Side-chain swaps in a nanobody directed at leucine--tRNA ligase

Target, leucine--tRNA ligase from an Oscillospiraceae bacterium (possibly a single domain): MTGKMACQNDWPSFDETKTAAATVEMAVQVGGKLKGTVILPADCDEETVKSAALKVEKVQKAAEGMQIVKTIYIKNRLINLIVKPQ

Starting nanobody and first baseline, numbered sequentially along the chain: QVQLQESGGGLVQPGGSLRLSCAASGDLSSDAIVGWYRQAPGHQRELVAVKADADTSAYTESVKGRFTISRDNARKMVYLQMNSLKPEDTAVYYCNALQRGSGPSRGRMYQYWGQGTQVTVSS

The two are predicted to dock like this:
């Protein structure tokens, strides 16, 4: 079984897959303001996308002195990190 | 590039309904992510609803089952149907669009805001 599967899959995927694993570019917002994008394999779960979003420089700057209280995630399109002062 | 203008706000009793409209002008892409955000006095602006395509929408928990975002691409309109309104829904509601640039700007994402429309839920 070969090919590529959903995000976080370390195993070879199906031989029946003839398409290279897709990557998607997702918007990253903090408090509703666009701070950048992340490029990840398609169909990543929310925690994986949140971890990648927190590595974006503008996100890190926007989150200084803040705690993330909520996340809104649209798979393959958008993650919004809702923050408040610590 | 893109201009957004909201309408349909007003005063309504608890349990009532309103339909917000957002007219887009300019180069709004049919695959743009569109949405509604709100800001109550003393609070930060929060996401209410977003629509990524015909089949994909997300809502903040407090409005699920009561609010519905919809879009008419031919008319360049975005709507928010708000049912079973509660006093805590009182806020200025803002239309929003996120889209990729075109031509030389294709590698960039852009965010556009309307000016907002007031919704007040009070008896």
């Amino acid at each position: 079984m070969t090919g590529k599967m959903a995000c976080q899959n370390d195993w070879p995927s199906f031989d029946e897959t003839k398409t290279a694993a897709a990557t998607v570019e997702m918007a990253v917002q903090v408090g509703g303001k666009l701070k950048g994008t992340v490029i990840l394999p398609a169909d990543c779960d929310e925690e994986t996308v949140k971890s990648a979003a927190l590595k974006v420089e503008k996100v890190q700057k926007a989150a200084e002195g803040m705690q993330i209280v909520k996340t809104i995630y649209i798979k393959n399109r958008l993650i919004n990190l809702i923050v408040k002062p610590q | 590039q893109v201009q957004l203008q909201e309408s349909g706000g007003g005063l309504v009793q608890p349990g009532g309904s309103l339909r917000l409209s957002c007219a887009a002008s300019g180069d709004l892409s049919s695959d743009a992510i569109v949405g509604w955000y709100r800001q109550a006095p003393g609070h930060q602006r929060e996401l209410v609803a977003v629509k990524a395509d015909a089949d994909t929408s997300a809502y903040t928990e407090s409005v699920k089952g009561r609010f519905t975002i919809s879009r008419d691409n031919a008319r360049k309109m975005v709507y928010l149907q708000m049912n079973s309104l509660k006093p805590e829904d009182t806020a200025v509601y803002y239309c929003n669009a996120l889209q990729r640039g075109s031509g030389p700007s294709r590698g960039r994402m852009y965010q556009y805001w309307g000016q907002g429309t007031q919704v007040t839920v009070s008896s």

All structures and effects reported here are computed predictions rather than measurements.

Design 1. Judged against the baseline, I33T with Q111E confers diminished predicted binding. The binder's Ile33 (CDR1) originally rests against target Arg77, while its Gln111 (CDR3) hydrogen-bonds to target Gln29 and contacts Leu34. The variant cannot be placed reliably on the target. Threonine offers less nonpolar surface and glutamate replaces a neutral amide with a charge, so either swap could be responsible.

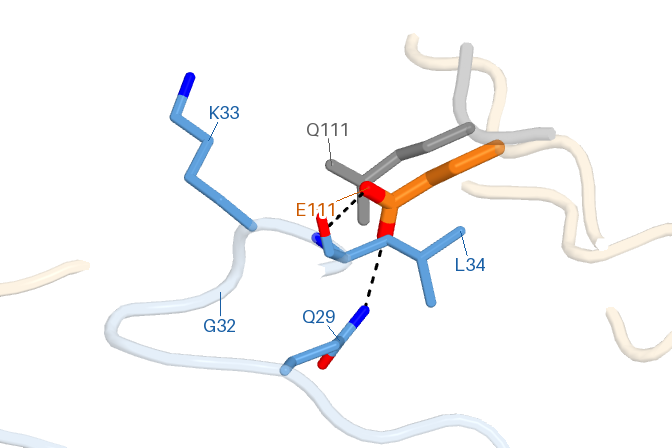
Q111E near target Gln29, Gly32, Lys33 and Leu34, with the old side chain gray, the new one orange and target residues blue. Each close-up shows one of several predicted models, with close polar atoms joined by dashes; the text counts only contacts that most of the models share.

Design 2. Upon N96Y, the complex is predicted to form far less readily. Asn96, at the base of the binder's CDR3, has no consistent target contact, yet tyrosine here leaves the binding mode uncertain. No lost contact explains this; the ring may be too bulky for the space near target Gln29 and Gly32.

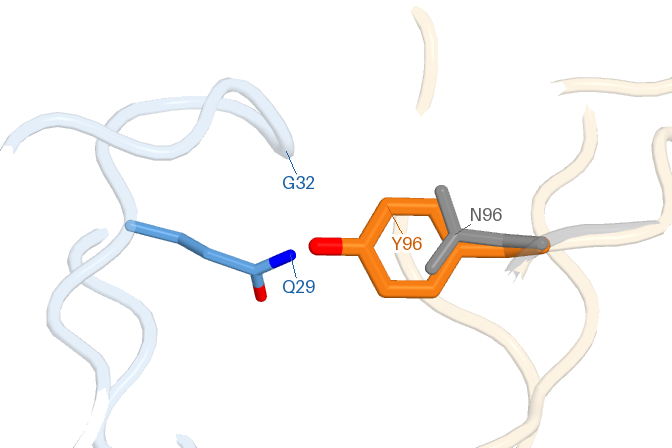
N96Y, superimposed on the baseline pose, near target Gln29 and Gly32.

Design 3. With L98V, the binder is expected to grip the target much worse. Leu98 in CDR3 lies against Leu34 on a target strand, whereas the valine variant has no dependable placement. Valine is hydrophobic too, but one carbon smaller, and may not reach far enough.

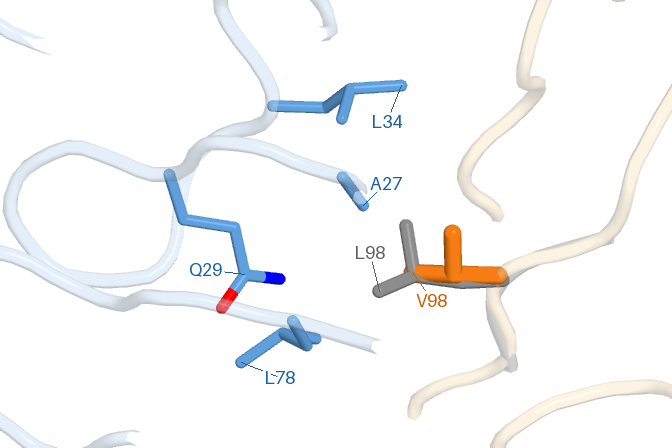
L98V beside target Ala27, Gln29, Leu34 and Leu78.

Design 4. One would expect the I33T and A52V variant to bind far more weakly than the baseline. Like Ile33, the binder's Ala52 (CDR2) touches target Arg77; it also meets Ile74 and hydrogen-bonds to Arg77 through the backbone. The new arrangement is unresolved. Valine could crowd this close approach, although its effect cannot be separated from that of Thr33.

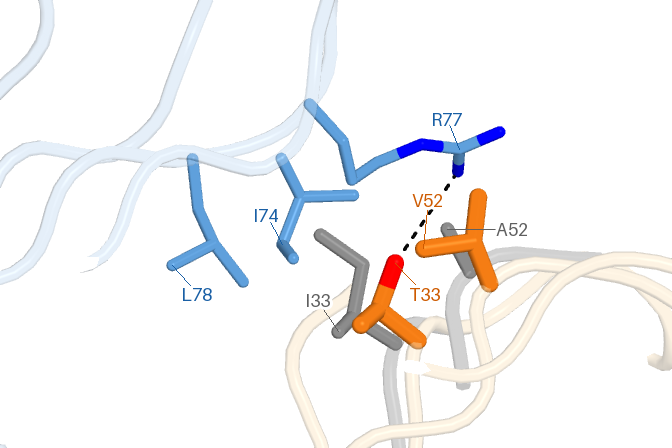
A52V and I33T with target Ile74, Arg77 and Leu78.

Design 5. The modelled interaction between the target and the L98F and Y110L variant suffers greatly. Both CDR3 positions originally meet target Leu34, Leu98 substantially and Tyr110 only marginally. No convincing complex emerges after the swaps. Phenylalanine may overfill the space at 98, but Leu110 could also contribute.

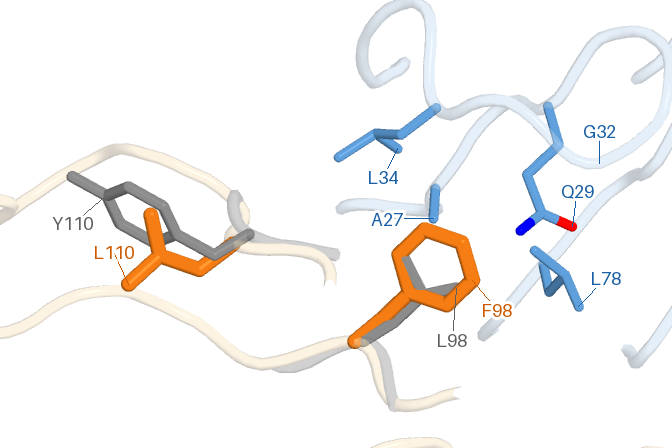
L98F and Y110L, overlaid on the baseline pose, near target Ala27, Gln29, Leu34 and Leu78.

Design 6. Relative to the baseline, L98I confers improved predicted binding. The binder's residue 98 exchanges its contact with target Leu34 for light touches on Ala27, Gln29 and Leu78, and its Met109 gains a contact with target Glu25. Isoleucine keeps leucine's size but branches closer to the backbone, which may let CDR3 settle better against the target's strands. This design becomes the baseline.

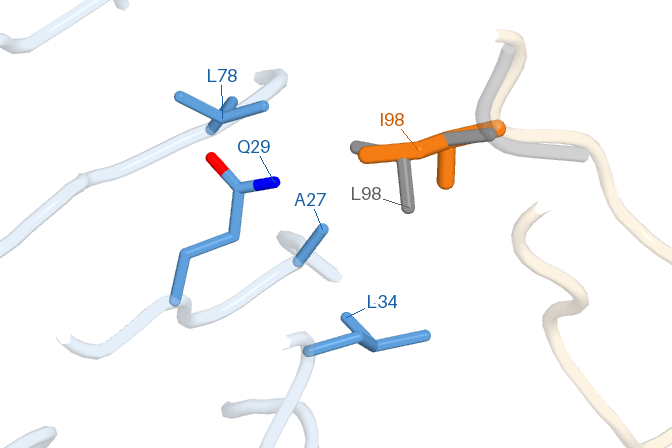
L98I among target Ala27, Gln29, Leu34 and Leu78.

Design 7. Upon I33D and Q111Y, the complex is expected to form much less readily. In the baseline, the binder's Ile33 contacts target Arg77 and Leu78, and Gln111 retains its hydrogen bond to target Gln29. The variant's position is uncertain. Aspartate might seem a natural partner for arginine, but it gives up nonpolar surface, and tyrosine may be unable to reproduce the amide's hydrogen bond.

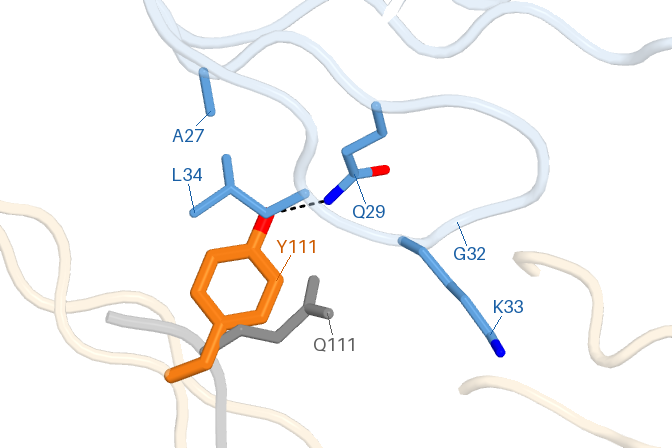
Q111Y near target Gln29, Gly32, Lys33 and Leu34.

Design 8. With V50T and M109Y, the binder's predicted grip is far worse. Its Val50 (CDR2) sits against target Ile74, and Met109 (CDR3) spans target Glu25, Ala27 and Thr37. Neither new residue can be located with confidence. A hydroxyl facing isoleucine, or a rigid ring replacing a flexible chain, could each account for the loss.

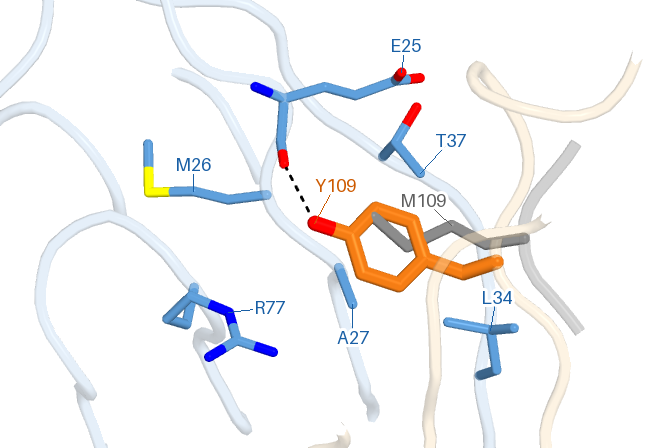
M109Y with target Glu25, Ala27, Leu34 and Thr37.

Design 9. The D31N and Y110E variant would be expected to bind more tightly than the baseline. In CDR1, Asn31 keeps the backbone hydrogen bond to target Arg77 but loses the salt bridge made by Asp31. The binder's Glu110 only grazes target Leu34, as tyrosine did. The salt bridge thus appears dispensable, but the contacts do not explain the gain or assign it to either swap. Both are carried forward.

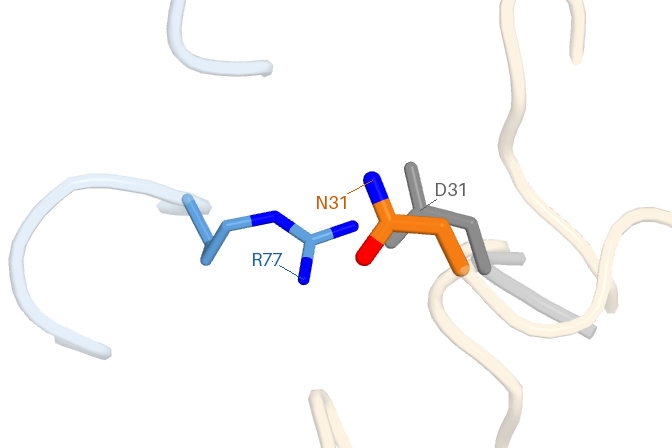
D31N beside target Arg77.

Design 10. For the I98R variant, the predicted interaction suffers severely. The binder's Ile98 lightly touches target Ala27, Gln29 and Leu78, while arginine yields no well-defined complex. A long, charged side chain probably fits poorly in this largely nonpolar space.

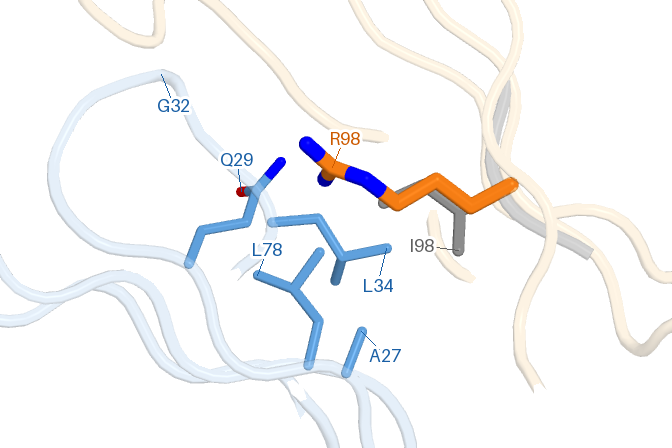
I98R, placed on the baseline pose, among target Ala27, Gln29, Leu34 and Leu78.

Design 11. Compared with the baseline, A52L with M109P confers greatly diminished predicted binding. The binder's Ala52 lies close to target Ile74 and Arg77, and Met109 contacts target Glu25 and Thr37; the variant has no trustworthy orientation. Leucine may crowd position 52, as suggested for valine, while proline both shortens the side chain and constrains the CDR3 backbone.

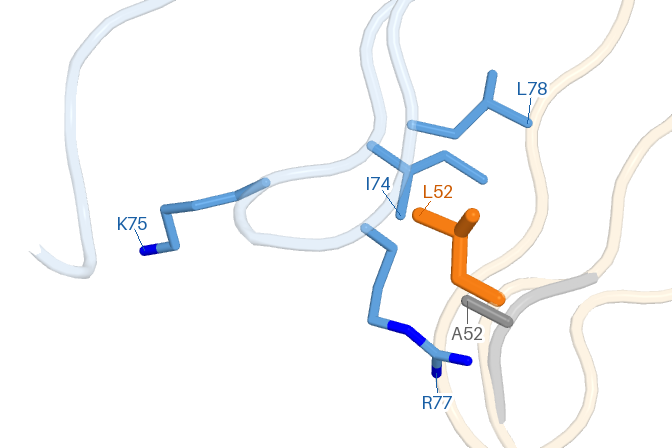
A52L, superimposed on the baseline pose, near target Ile74, Arg77 and Leu78.

Design 12. Upon L28I and R100K, the complex is predicted to form more readily. The binder's residue 28 (CDR1) has no persistent target contact before or after. In CDR3, Lys100 preserves the salt bridge to target Glu25 without the additional packing of Arg100. Either positive side chain can therefore pair with this glutamate, though the contacts leave the source of the improvement unclear. Both swaps enter the baseline.

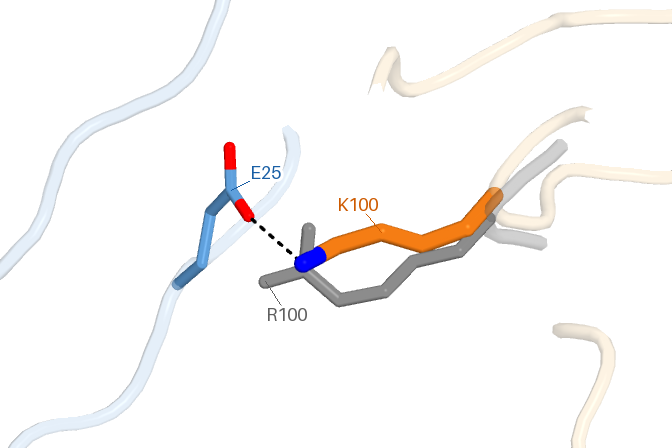
R100K beside target Glu25.

Design 13. With I98V, the binder is modelled to grip much worse. Val98 still brushes target Ala27 and Gln29 but no longer reaches Leu78. In the binder's framework, Tyr37 loses its packing against target Gln29 and Leu47 its contact with target Asn80, although Lys100 gains packing against target Glu25. One missing carbon seems to alter how the whole binder sits, consistent with design 3.

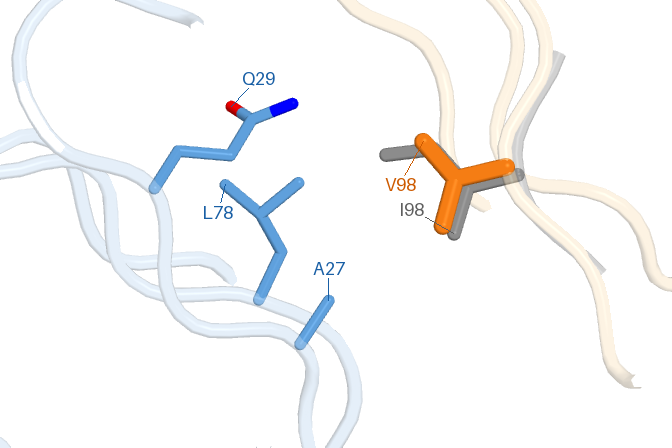
I98V with target Ala27, Gln29 and Leu78.

Design 14. One would expect the I33E and M109I variant to bind much more weakly than the baseline. The binder's Ile33 covers target Arg77 and Leu78, and Met109 reaches target Glu25, Leu34 and Thr37. The variant is not docked with any certainty. Glutamate brings charge to a packing position and isoleucine lacks methionine's reach; either may matter.

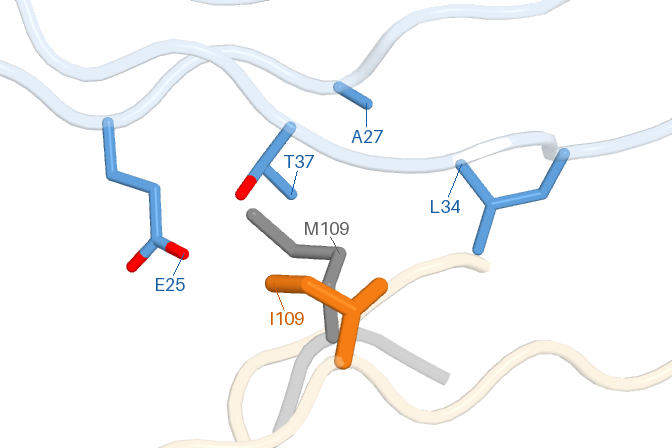
M109I, overlaid on the baseline pose, near target Glu25, Ala27, Leu34 and Thr37.

Design 15. The computed interaction of the Y59M variant with the target is essentially unaffected. Tyrosine and methionine at this CDR2 position both just skim target Ile72, suggesting that the ring contributes little. The baseline is retained.

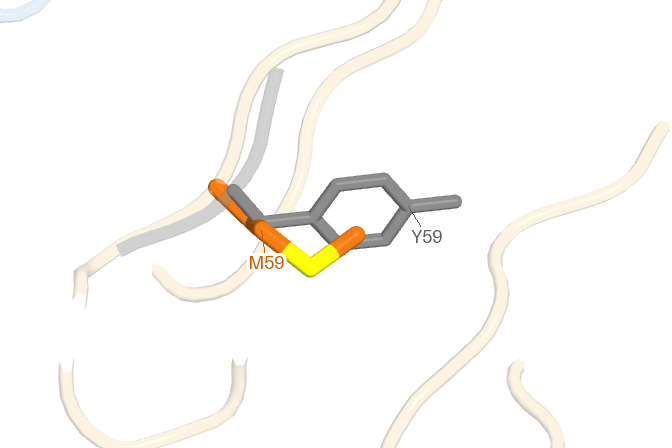
Y59M, with no target residue close enough to be drawn.

Design 16. Judged against the baseline, I33M with N96F confers sharply diminished predicted binding. The binder's Ile33 contacts target Arg77 and Leu78, and Asn96 now lightly touches target Gln29. The variant's binding mode is undetermined. Since tyrosine alone is poorly tolerated at 96, the phenylalanine ring is a plausible cause, but Met33 is not tested separately.

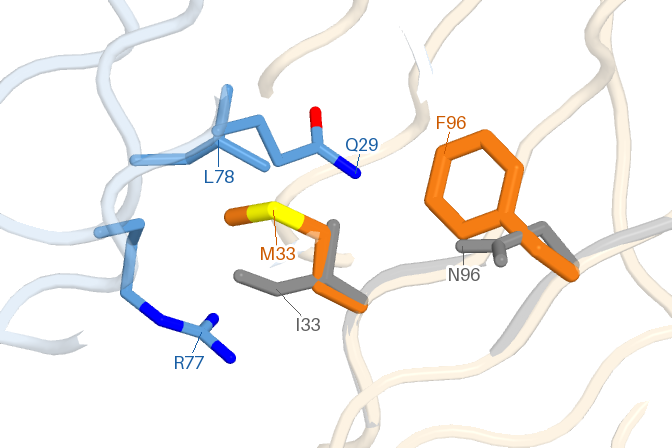
I33M and N96F, placed on the baseline pose, with target Gln29, Arg77 and Leu78.

The best design overall is design 12, which carries L28I, D31N, L98I, R100K and Y110E. It has a confidently modelled interface and is predicted to bind far better than the starting nanobody.

Final sequence: QVQLQESGGGLVQPGGSLRLSCAASGDISSNAIVGWYRQAPGHQRELVAVKADADTSAYTESVKGRFTISRDNARKMVYLQMNSLKPEDTAVYYCNAIQKGSGPSRGRMEQYWGQGTQVTVSS

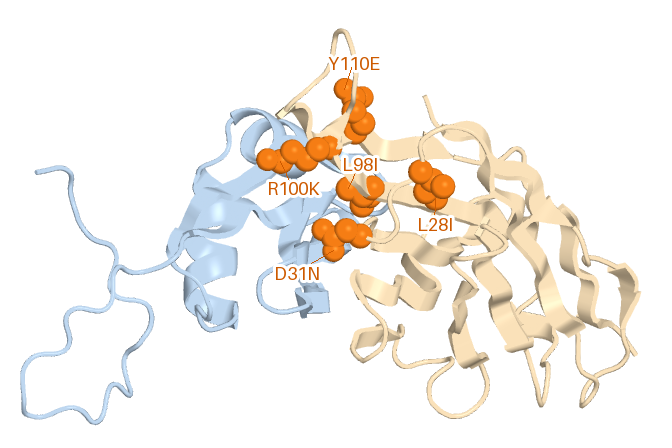
The whole final complex, with the target pale blue, the binder pale orange and side chains that differ from the start as orange spheres.

On this target, the predictions favor small and medium nonpolar side chains laid across its strands. Binder Val50, Ala52, Thr56 and Ala58 gather around target Ile74; Ile33 covers target Arg77 and Leu78; framework Leu47 meets target Ile72 and Asn80; and Met109 spans target Glu25, Leu34 and Thr37. Polar contacts complete the interface: binder Tyr37 and Gln111 hydrogen-bond to target Gln29, Asn31 and Ala52 make backbone hydrogen bonds to target Arg77, and a positive side chain at 100 pairs with target Glu25.

The clearest preference is at binder position 98, where the predictions favor isoleucine over leucine and disfavor both the smaller valine and the charged arginine. They also argue against an aromatic ring at 96. Keeping Ile33, Val50, Ala52, Met109 and Gln111 looks prudent, although the evidence against replacing them comes only from paired swaps. Positions 28, 59 and 110, with little or no target contact, appear more open to change, and target Arg77 does not seem to need an acidic partner at 31.